Mutating an antibody Fv against a Saccharospirillum DUF1653 protein

Target, a DUF1653 domain-containing protein (possibly one domain of it): MGVSVAVVKPGIYQHFKGPTYRVIGLSRHSETEAPLVVYQCLYGDFDLWVRPLESFESQAEWEGEIVERFKWIQPLSEADWLALGKALASDSFSDSSNSEV

Starting antibody: VH: DVQLQESGPSLVKPSQTLSLTCSVTGDSITSDFWSWIRKFPGNRLEYMGYVLRRGRAVYNPSLKSRISITRDTSKNQYYLDLNSVTTEDTATYYCANYALKYWGQGTLVTVSA VL: DIVLTQSPATLSVTPGNSVSLSCRASQSVSILLHWYQQKSHESPRLLIKANNELHSGIPSRFSGSGSGTDFTLSINSVETEDFGMYFCQQTSILGITFGGGTKLEIK

This is the structural model for those sequences.
């Protein structure tokens, strides 16, 4: 009998409204051990975010349909991983600049 | 469904500010990102910039010193201001959502003395 | 700034034949390259996003390929409604730019 492990495919995901993200992988909150998806906005400042796994995998109602909140689109090559990693913005946050969906 | 409509003057004098409004219906402007694009004579497209969900704007570097994109959530509208225009700013201006799935019909703005 | 160079500038084709349109970026844009069609007197429409994802409602004769700096839009068995302008666009950290376009016209 095998042990099931939550897995989030790395690569490009798209939110149902169109914005795209690079999902780096699944992490754990250091204090609660809650699973968190780590992802980079592919817009704005290209900054990093985390989202609870259940929220990331949840469905949404959009235009009368039930859709995936984030849909996996495609993998990334090693070169693409490097390039997008270099694009990570400074860790400065601004209250008015937050744009994550 | 989502509809966008540009409005504003069709003629602007050089050195003035070109100001356009995009009216959005069928969705709240706080739940998407919203863009301005222009098409020059000769069919070249230029992406001008977009406003994010909480109002921060991201601009094409070639326009950064002259462009402002803002919004009014109570009117469900967002705006383009392009300062210090020249005849080279003559174009058809489009508003669109970030994914460029929904577009306005476009409005021709001529910059002429 | 990222320059997107589309070639050829004009492509003449007989309906039923297949074509490939090139977009070359001056620096890597990863997979953040998109393709649009604009017919006369219409607003542009999205064909392909993120290099190779066909947009909803676009015929399967359209496909995208490439990565980094070299990208191709392929149209398998061109139909008469496909004639018009085609633009690539990139949305990387290096900015947001369109290519100069390729005009697809009847031979």
């Amino acid at each position: 009998m095998g042990v099931s492990v939550a897995v989030v495919k790395p690569g490009i995901y798209q939110h149902f409204k169109g914005p795209t993200y690079r999902v780096i992988g699944l992490s754990r909150h250091s204090e609660t051990e809650a699973p968190l998806v780590v992802y980079q906005c592919l817009y704005g400042d290209f900054d990093l975010w985390v989202r609870p796994l259940e929220s990331f995998e949840s469905q949404a109602e959009w235009e009368g349909e039930i859709v995936e909140r984030f849909k996996w689109i495609q993998p990334l090559s090693e070169a693409d991983w490097l390039a997008l990693g270099k694009a990570l913005a400074s860790d400065s946050f601004s209250d008015s600049s937050n744009s994550e969906v | 469904d989502v509809q966008l409509q540009e409005s504003g003057p069709s003629l602007v004098k050089p050195s003035q500010t070109l100001s356009l409004t995009c009216s959005v219906t069928g969705d709240s402007i706080t739940s998407d990102f919203w863009s301005w694009i222009r098409k020059f004579p000769g069919n070249r497209l230029e992406y001008m910039g977009y406003v994010l969900r909480r109002g921060r704007a991201v601009y094409n570097p070639s326009l950064k010193s002259r462009i402002s994109i803002t919004r009014d959530t109570s009117k469900n509208q967002y705006y383009l201001d392009l300062n210090s225009v020249t005849t080279e700013d003559t174009a058809t201006y489009y508003c669109a959502n970030y994914a460029l799935k929904y577009w306005g019909q476009g409005t021709l703005v001529t910059v002429s003395a | 700034d990222i320059v997107l160079t589309q070639s050829p500038a004009t492509l003449s084709v007989t309906p039923g034949n297949s074509v490939s349109l090139s977009c070359r970026a001056s620096q890597s844009v990863s997979i953040l390259l998109h393709w649009y069609q604009q017919k006369s007197h219409e607003s542009p429409r999205l064909l392909i996003k993120a290099n190779n994802e066909l947009h909803s409602g676009i015929p399967s004769r359209f496909s995208g390929s490439g990565s980094g700096t070299d990208f191709t839009l392929s149209i398998n068995s061109v139909e008469t409604e496909d004639f018009g302008m085609y633009f690539c666009q990139q949305t990387s950290i290096l900015g947001i730019t369109f290519g100069g376009g390729t005009k697809l016209e009847i031979k």

Antibody residues are marked VH or VL and numbered sequentially along each chain; unmarked residues are the target's. Every structure and binding outcome here is computed, with nothing measured.

The site spans strands, loops and a helical stretch. At the start, VH D27 and VH S31 engage K17, VH F33 lies against P19 and Y43, and VH R56 pairs with D45. The light chain reaches Q74, F46, D80 and A87. Each candidate is compared with the parent sequence, the best design so far.

1. What does VH K101I + VL A50T do, given that the lysine only grazes E63 and the alanine has no lasting contact? Result: Predicted binding is essentially unchanged, and the parent stays. VH I101 loses touch with the target and VL T50 just reaches Q74, so little seems lost or gained.

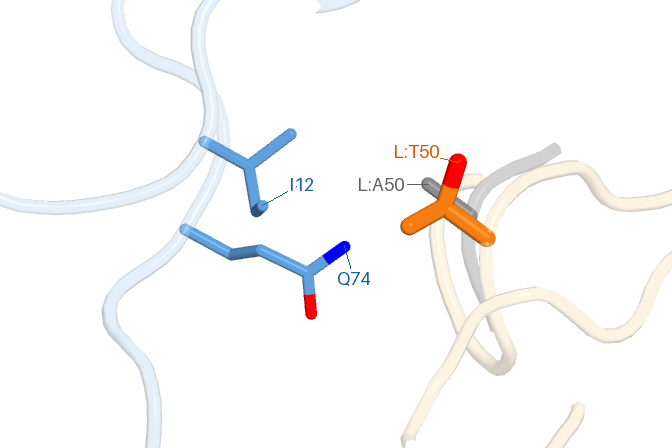
VL A50T near I12 and Q74, with the old side chain gray, the new one orange and target residues blue. Only one of the repeated predictions is pictured each time, with dashes for its possible hydrogen bonds; only those that persist from model to model count as bonds in the text.

2. VH A99 brushes K17 and G18, VL L32 brushes T20 and L42, and VL S92 brushes F46. How does VH A99Q + VL L32F + VL S92L fare? Result: It is predicted to impair binding and is dropped. No reliable pose emerges. All three side chains grow, so crowding is possible, but no single mutation can be blamed.

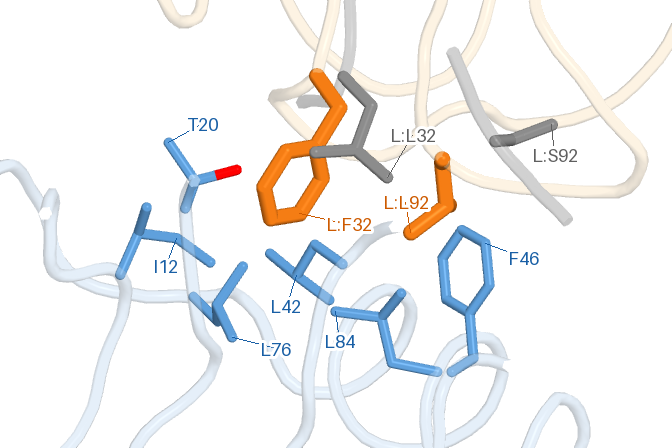
VL L32F + VL S92L, laid onto the parent's pose, near T20, L42 and F46.

3. What follows from VH L52I + VL L32F + VL I93F? The original residues respectively rest on Y43, skim T20 and L42, and lie against F46 and A87. Result: Predicted binding holds level, so the parent stays. The pose shifts: VH I52 keeps Y43, VL F32 meets I12, T20 and I73, and VL F93 moves to L42, D80 and L84. The rings apparently trade contacts without net gain.

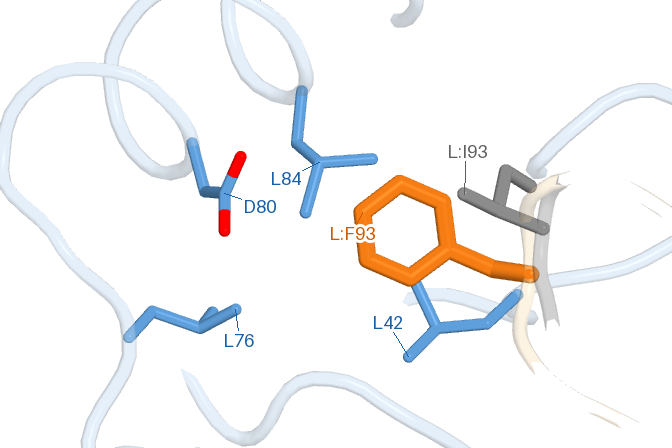
VL I93F near L42, D80 and L84, with the old binder laid onto the new pose.

4. VH Y98 sits on P19, while VL N52 has no stable partner. What comes of VH Y98W + VL N52Q? Result: No real change in binding is predicted, and neither is kept. VH W98 adds Y43, VL Q52 reaches Q74, and VL L32 gains F46. Either aromatic seems to suit the proline, and the extra contacts bring no evident benefit.

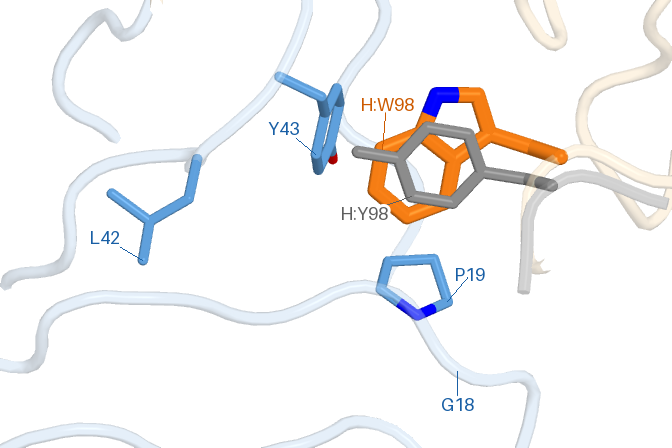
VH Y98W beside P19 and Y43.

5. How does VH D27W + VH L52I + VL N51Y compare, when the aspartate forms a salt bridge with K17, the leucine rests on Y43 and the asparagine is free? Result: This candidate is predicted to diminish binding sharply and is discarded. Its pose is uncertain. VH L52I was tolerated in candidate 3, so suspicion falls on the lost charge or the added aromatic bulk.

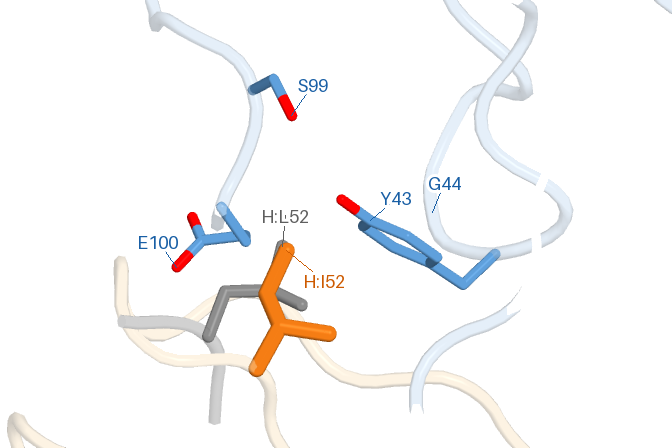
VH L52I beside Y43 and G44.

6. VH D32 grazes K17, VL S30 hydrogen-bonds to D80, and VL S92 grazes F46. What is the effect of VH D32Y + VL S30D + VL S92F? Result: It is predicted to impair binding severely, with no dependable pose, and the parent stands. An aspartate facing D80 could be repelled, and the rings may not fit.

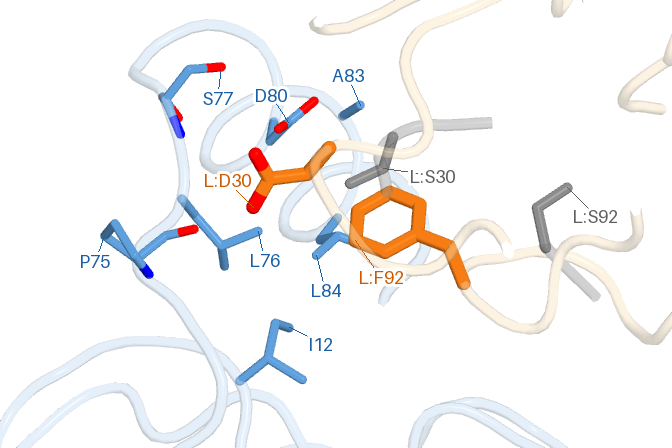
VL S30D + VL S92F, laid onto the parent's pose, near D80, A83 and L84.

7. Both VH D32 and VH A99 lightly touch K17, the latter also G18. What happens with VH D32Q + VH A99S? Result: Predicted binding stays about the same, as does the parent sequence. VH Q32 still grazes K17 and VH S99 has no regular contact, suggesting that this aspartate's charge matters little.

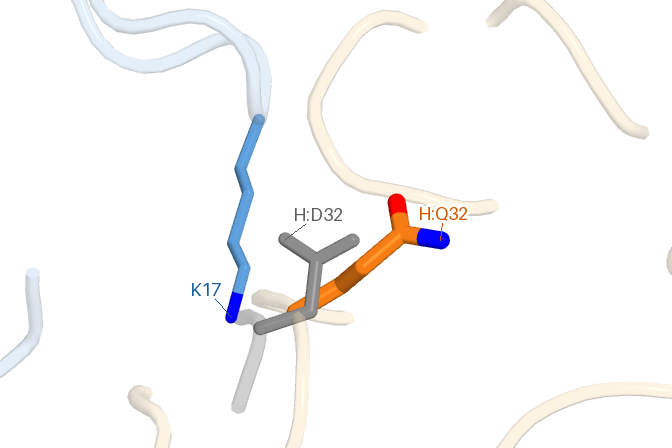
VH D32Q next to K17.

8. What does VH L52T + VL N52H + VL I93V bring? The leucine covers Y43, the asparagine is unengaged, and the isoleucine meets F46 and A87. Result: The set is predicted to diminish binding greatly and is dropped. No trustworthy pose is found. Shortening two hydrophobic side chains may leave their patches poorly covered.

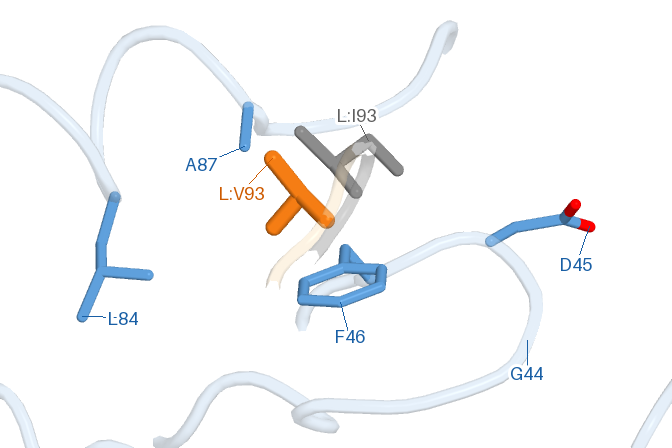
VL I93V, laid onto the parent's pose, near F46, L84 and A87.

9. VH L52 rests on Y43, VL V29 has no steady partner, and VL E53 skims Q14, K71 and I73. How does VH L52M + VL V29G + VL E53Q perform? Result: It is predicted to boost binding greatly and becomes the parent. VH M52 spans Y43, G44 and N98, VL G29 grazes D80, and VL Q53 stays near K71 and I73. VL L32 and VL A50 gain I73, and VL N51 hydrogen-bonds to Q74. Methionine's flexible reach and a reseated light chain may both contribute.

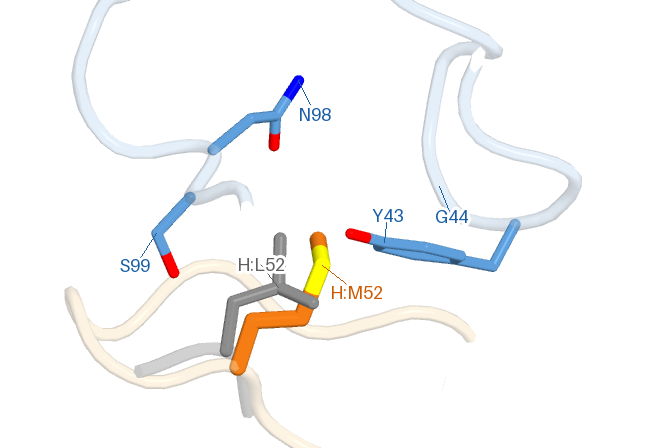
VH L52M among Y43, G44 and N98.

10. With VL A50 now against I73 and VL S56 making no lasting contact, what does VL A50F + VL S56R do? Result: The pair is predicted to improve binding and is carried forward. VL F50 covers Q14 and I73, and VL R56 forms a salt bridge with E63. Broader packing and charge pairing probably outweigh the lost contacts of VL L32 with I73 and VL N51 with Q74.

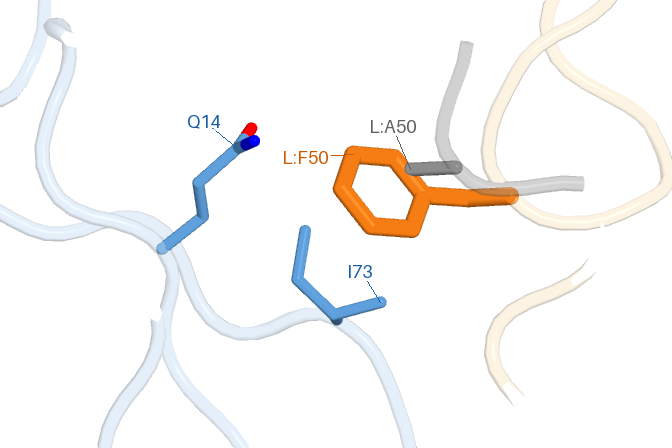
VL A50F against Q14 and I73.

11. VH Y102 hydrogen-bonds to E63, and VL L32 lies on I12, T20 and Q74. What about VH Y102Q + VL L32T? Result: Binding is predicted to be much the same, and the parent remains. Both replacements touch the target only lightly, and K17 loses its salt bridge to VH D27 and a hydrogen bond to VH S31. New packing may compensate: VH R54 on S99, VH R56 on S97 and VL F50 on T20.

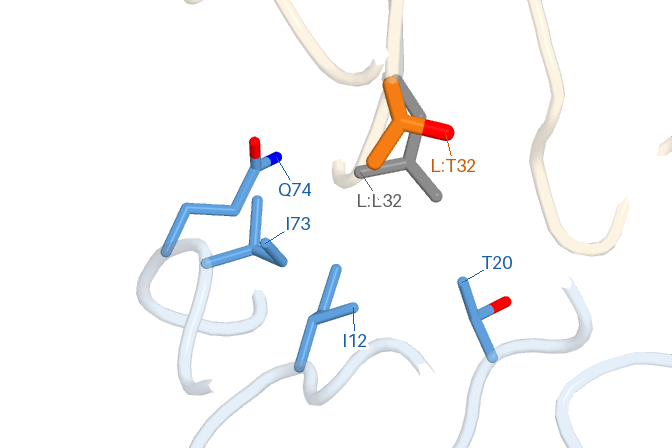
VL L32T near I12, T20, I73 and Q74.

12. How does VH V58Y + VL F50G fare, where the valine skims G44 and the phenylalanine covers Q14 and I73? Result: It is predicted to diminish binding and is set aside. VH Y58 meets G44 and hydrogen-bonds to D45, but VL G50 hardly reaches I73. Losing the ring plausibly costs more than the tyrosine and other new contacts return.

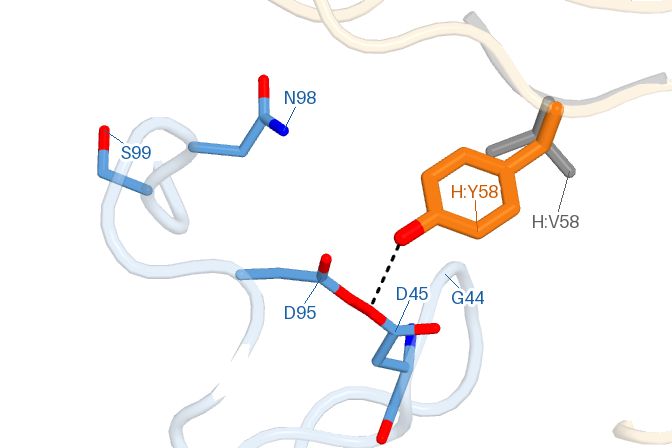
VH V58Y beside G44 and D45.

13. VH Y50 hydrogen-bonds to the G44 backbone, VH R53 grazes E100, and VH Y102 hydrogen-bonds to E63. What follows from VH Y50R + VH R53Y + VH Y102E? Result: The candidate is predicted to impair binding heavily and is not kept. VH Y53 settles on E100, but both hydrogen bonds vanish, as do the VH D27 bridge to K17 and the VL I93 contact with F46. Since glutamine at VH 102 was tolerated, repulsion between VH E102 and E63, or the loss of VH Y50, may be responsible.

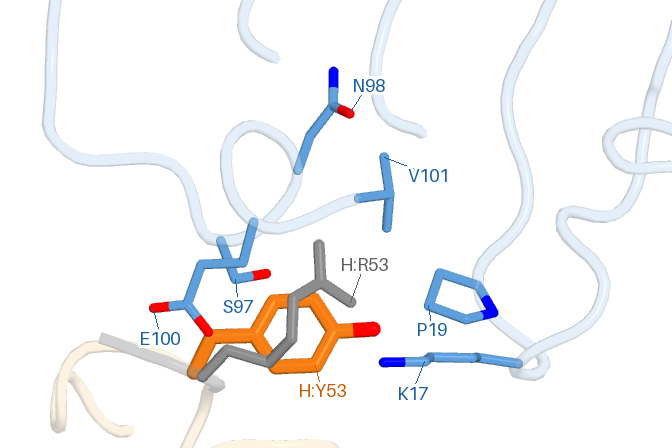
VH R53Y near E100 and V101.

14. What does VH D27N + VL L32F do to an aspartate paired with K17 and a leucine on I12, T20 and Q74? Result: It is predicted to diminish binding steeply, so the parent stays. VH N27 disengages and VH S31 loses its hydrogen bonds to K17, while VL F32 packs against I12, T20 and L42. The missing charge is the likelier cause, since candidate 3 tolerated VL L32F, although candidate 11 lost the bridge without penalty.

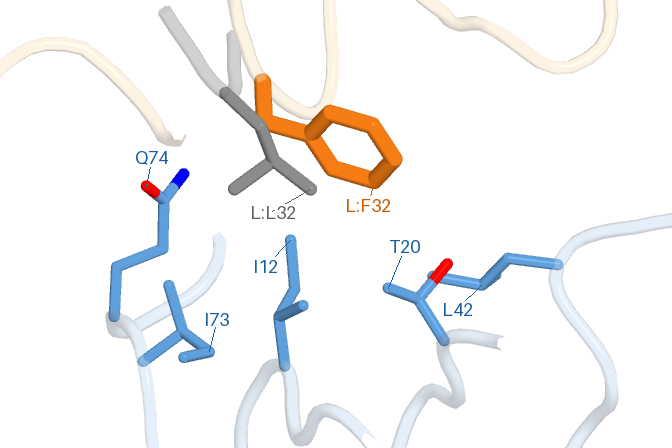
VL L32F among I12, T20 and L42.

15. VH D32 just touches K17, while VH A57 and VL L33 have no stable target contact. What comes of VH D32S + VH A57S + VL L33F? Result: The trio is predicted to boost binding and becomes the parent. The mutated residues gain no contacts, but the pose shifts: VH V2 and VH D27 meet W62, and VH Y50 meets Y43, while VL S30 leaves L76 and S77. The effect seems indirect, perhaps through loop shape.

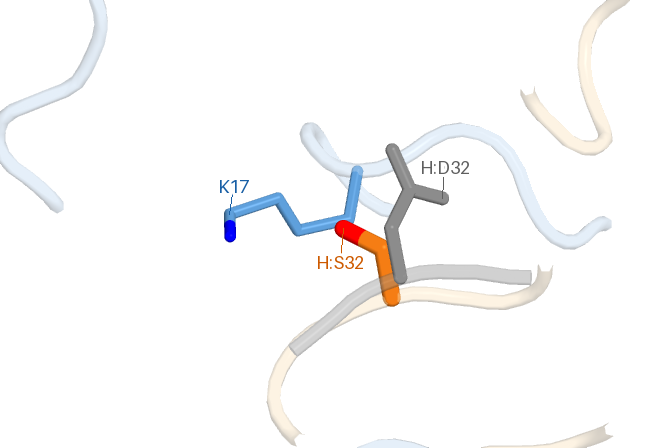
VH D32S next to K17.

16. What is the effect of VL F33L + VL F50A, when the first ring has no steady target contact and the second covers Q14, T20 and I73? Result: These reversions are predicted to impair binding and are dropped. VL A50 retains only I73, VH V2 loses W62, and VL Q53 loses its hydrogen bond to the I73 backbone. This echoes candidate 12, though VL F33L may share the blame.

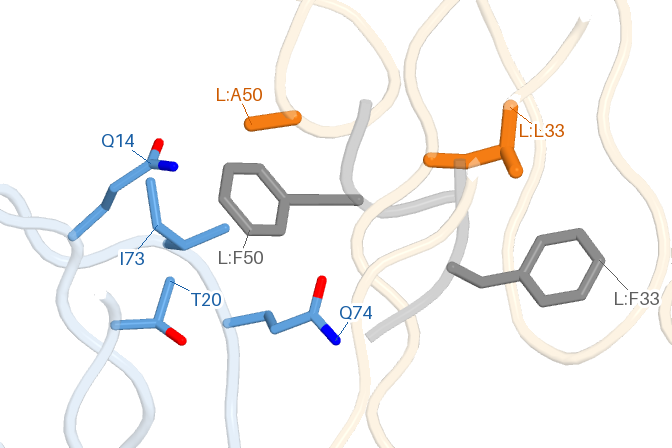
VL F50A + VL F33L, with Q14, T20, I73 and Q74.

Candidate 15 is the best overall, predicted to improve binding greatly over the start, with a confidently modelled interface. It carries VH D32S + VH L52M + VH A57S + VL V29G + VL L33F + VL A50F + VL E53Q + VL S56R.

Final antibody: VH: DVQLQESGPSLVKPSQTLSLTCSVTGDSITSSFWSWIRKFPGNRLEYMGYVMRRGRSVYNPSLKSRISITRDTSKNQYYLDLNSVTTEDTATYYCANYALKYWGQGTLVTVSA VL: DIVLTQSPATLSVTPGNSVSLSCRASQSGSILFHWYQQKSHESPRLLIKFNNQLHRGIPSRFSGSGSGTDFTLSINSVETEDFGMYFCQQTSILGITFGGGTKLEIK

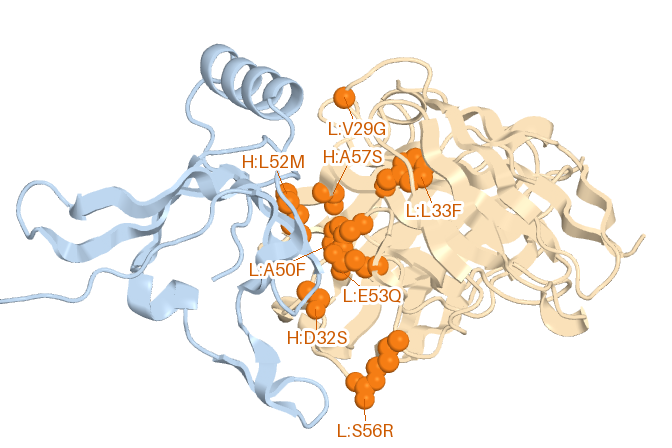
The final complex, with the target pale blue, the binder pale orange and side chains that differ from the start as orange spheres.

The predictions favor an acid at VH 27 facing K17, supported by VH S31, and an aromatic at VL 50 over Q14, T20 and I73. Around P19 and Y43, the preferred design has aromatics at VH 33, 50 and 98 and a long, flexible hydrophobe at VH 52. VL L32 covers I12 and T20, VL I93 covers F46 and L84, and the basic VH R56 and VH K101 meet D45 and E63, although the lysine proved replaceable early on.

The predictions argue against acids facing D80 or E63, removing the VL 50 ring, shrinking VH 52 and VL 93 together, and bulky mutation sets that include VL 92. Because every candidate combines mutations, these preferences remain inferences.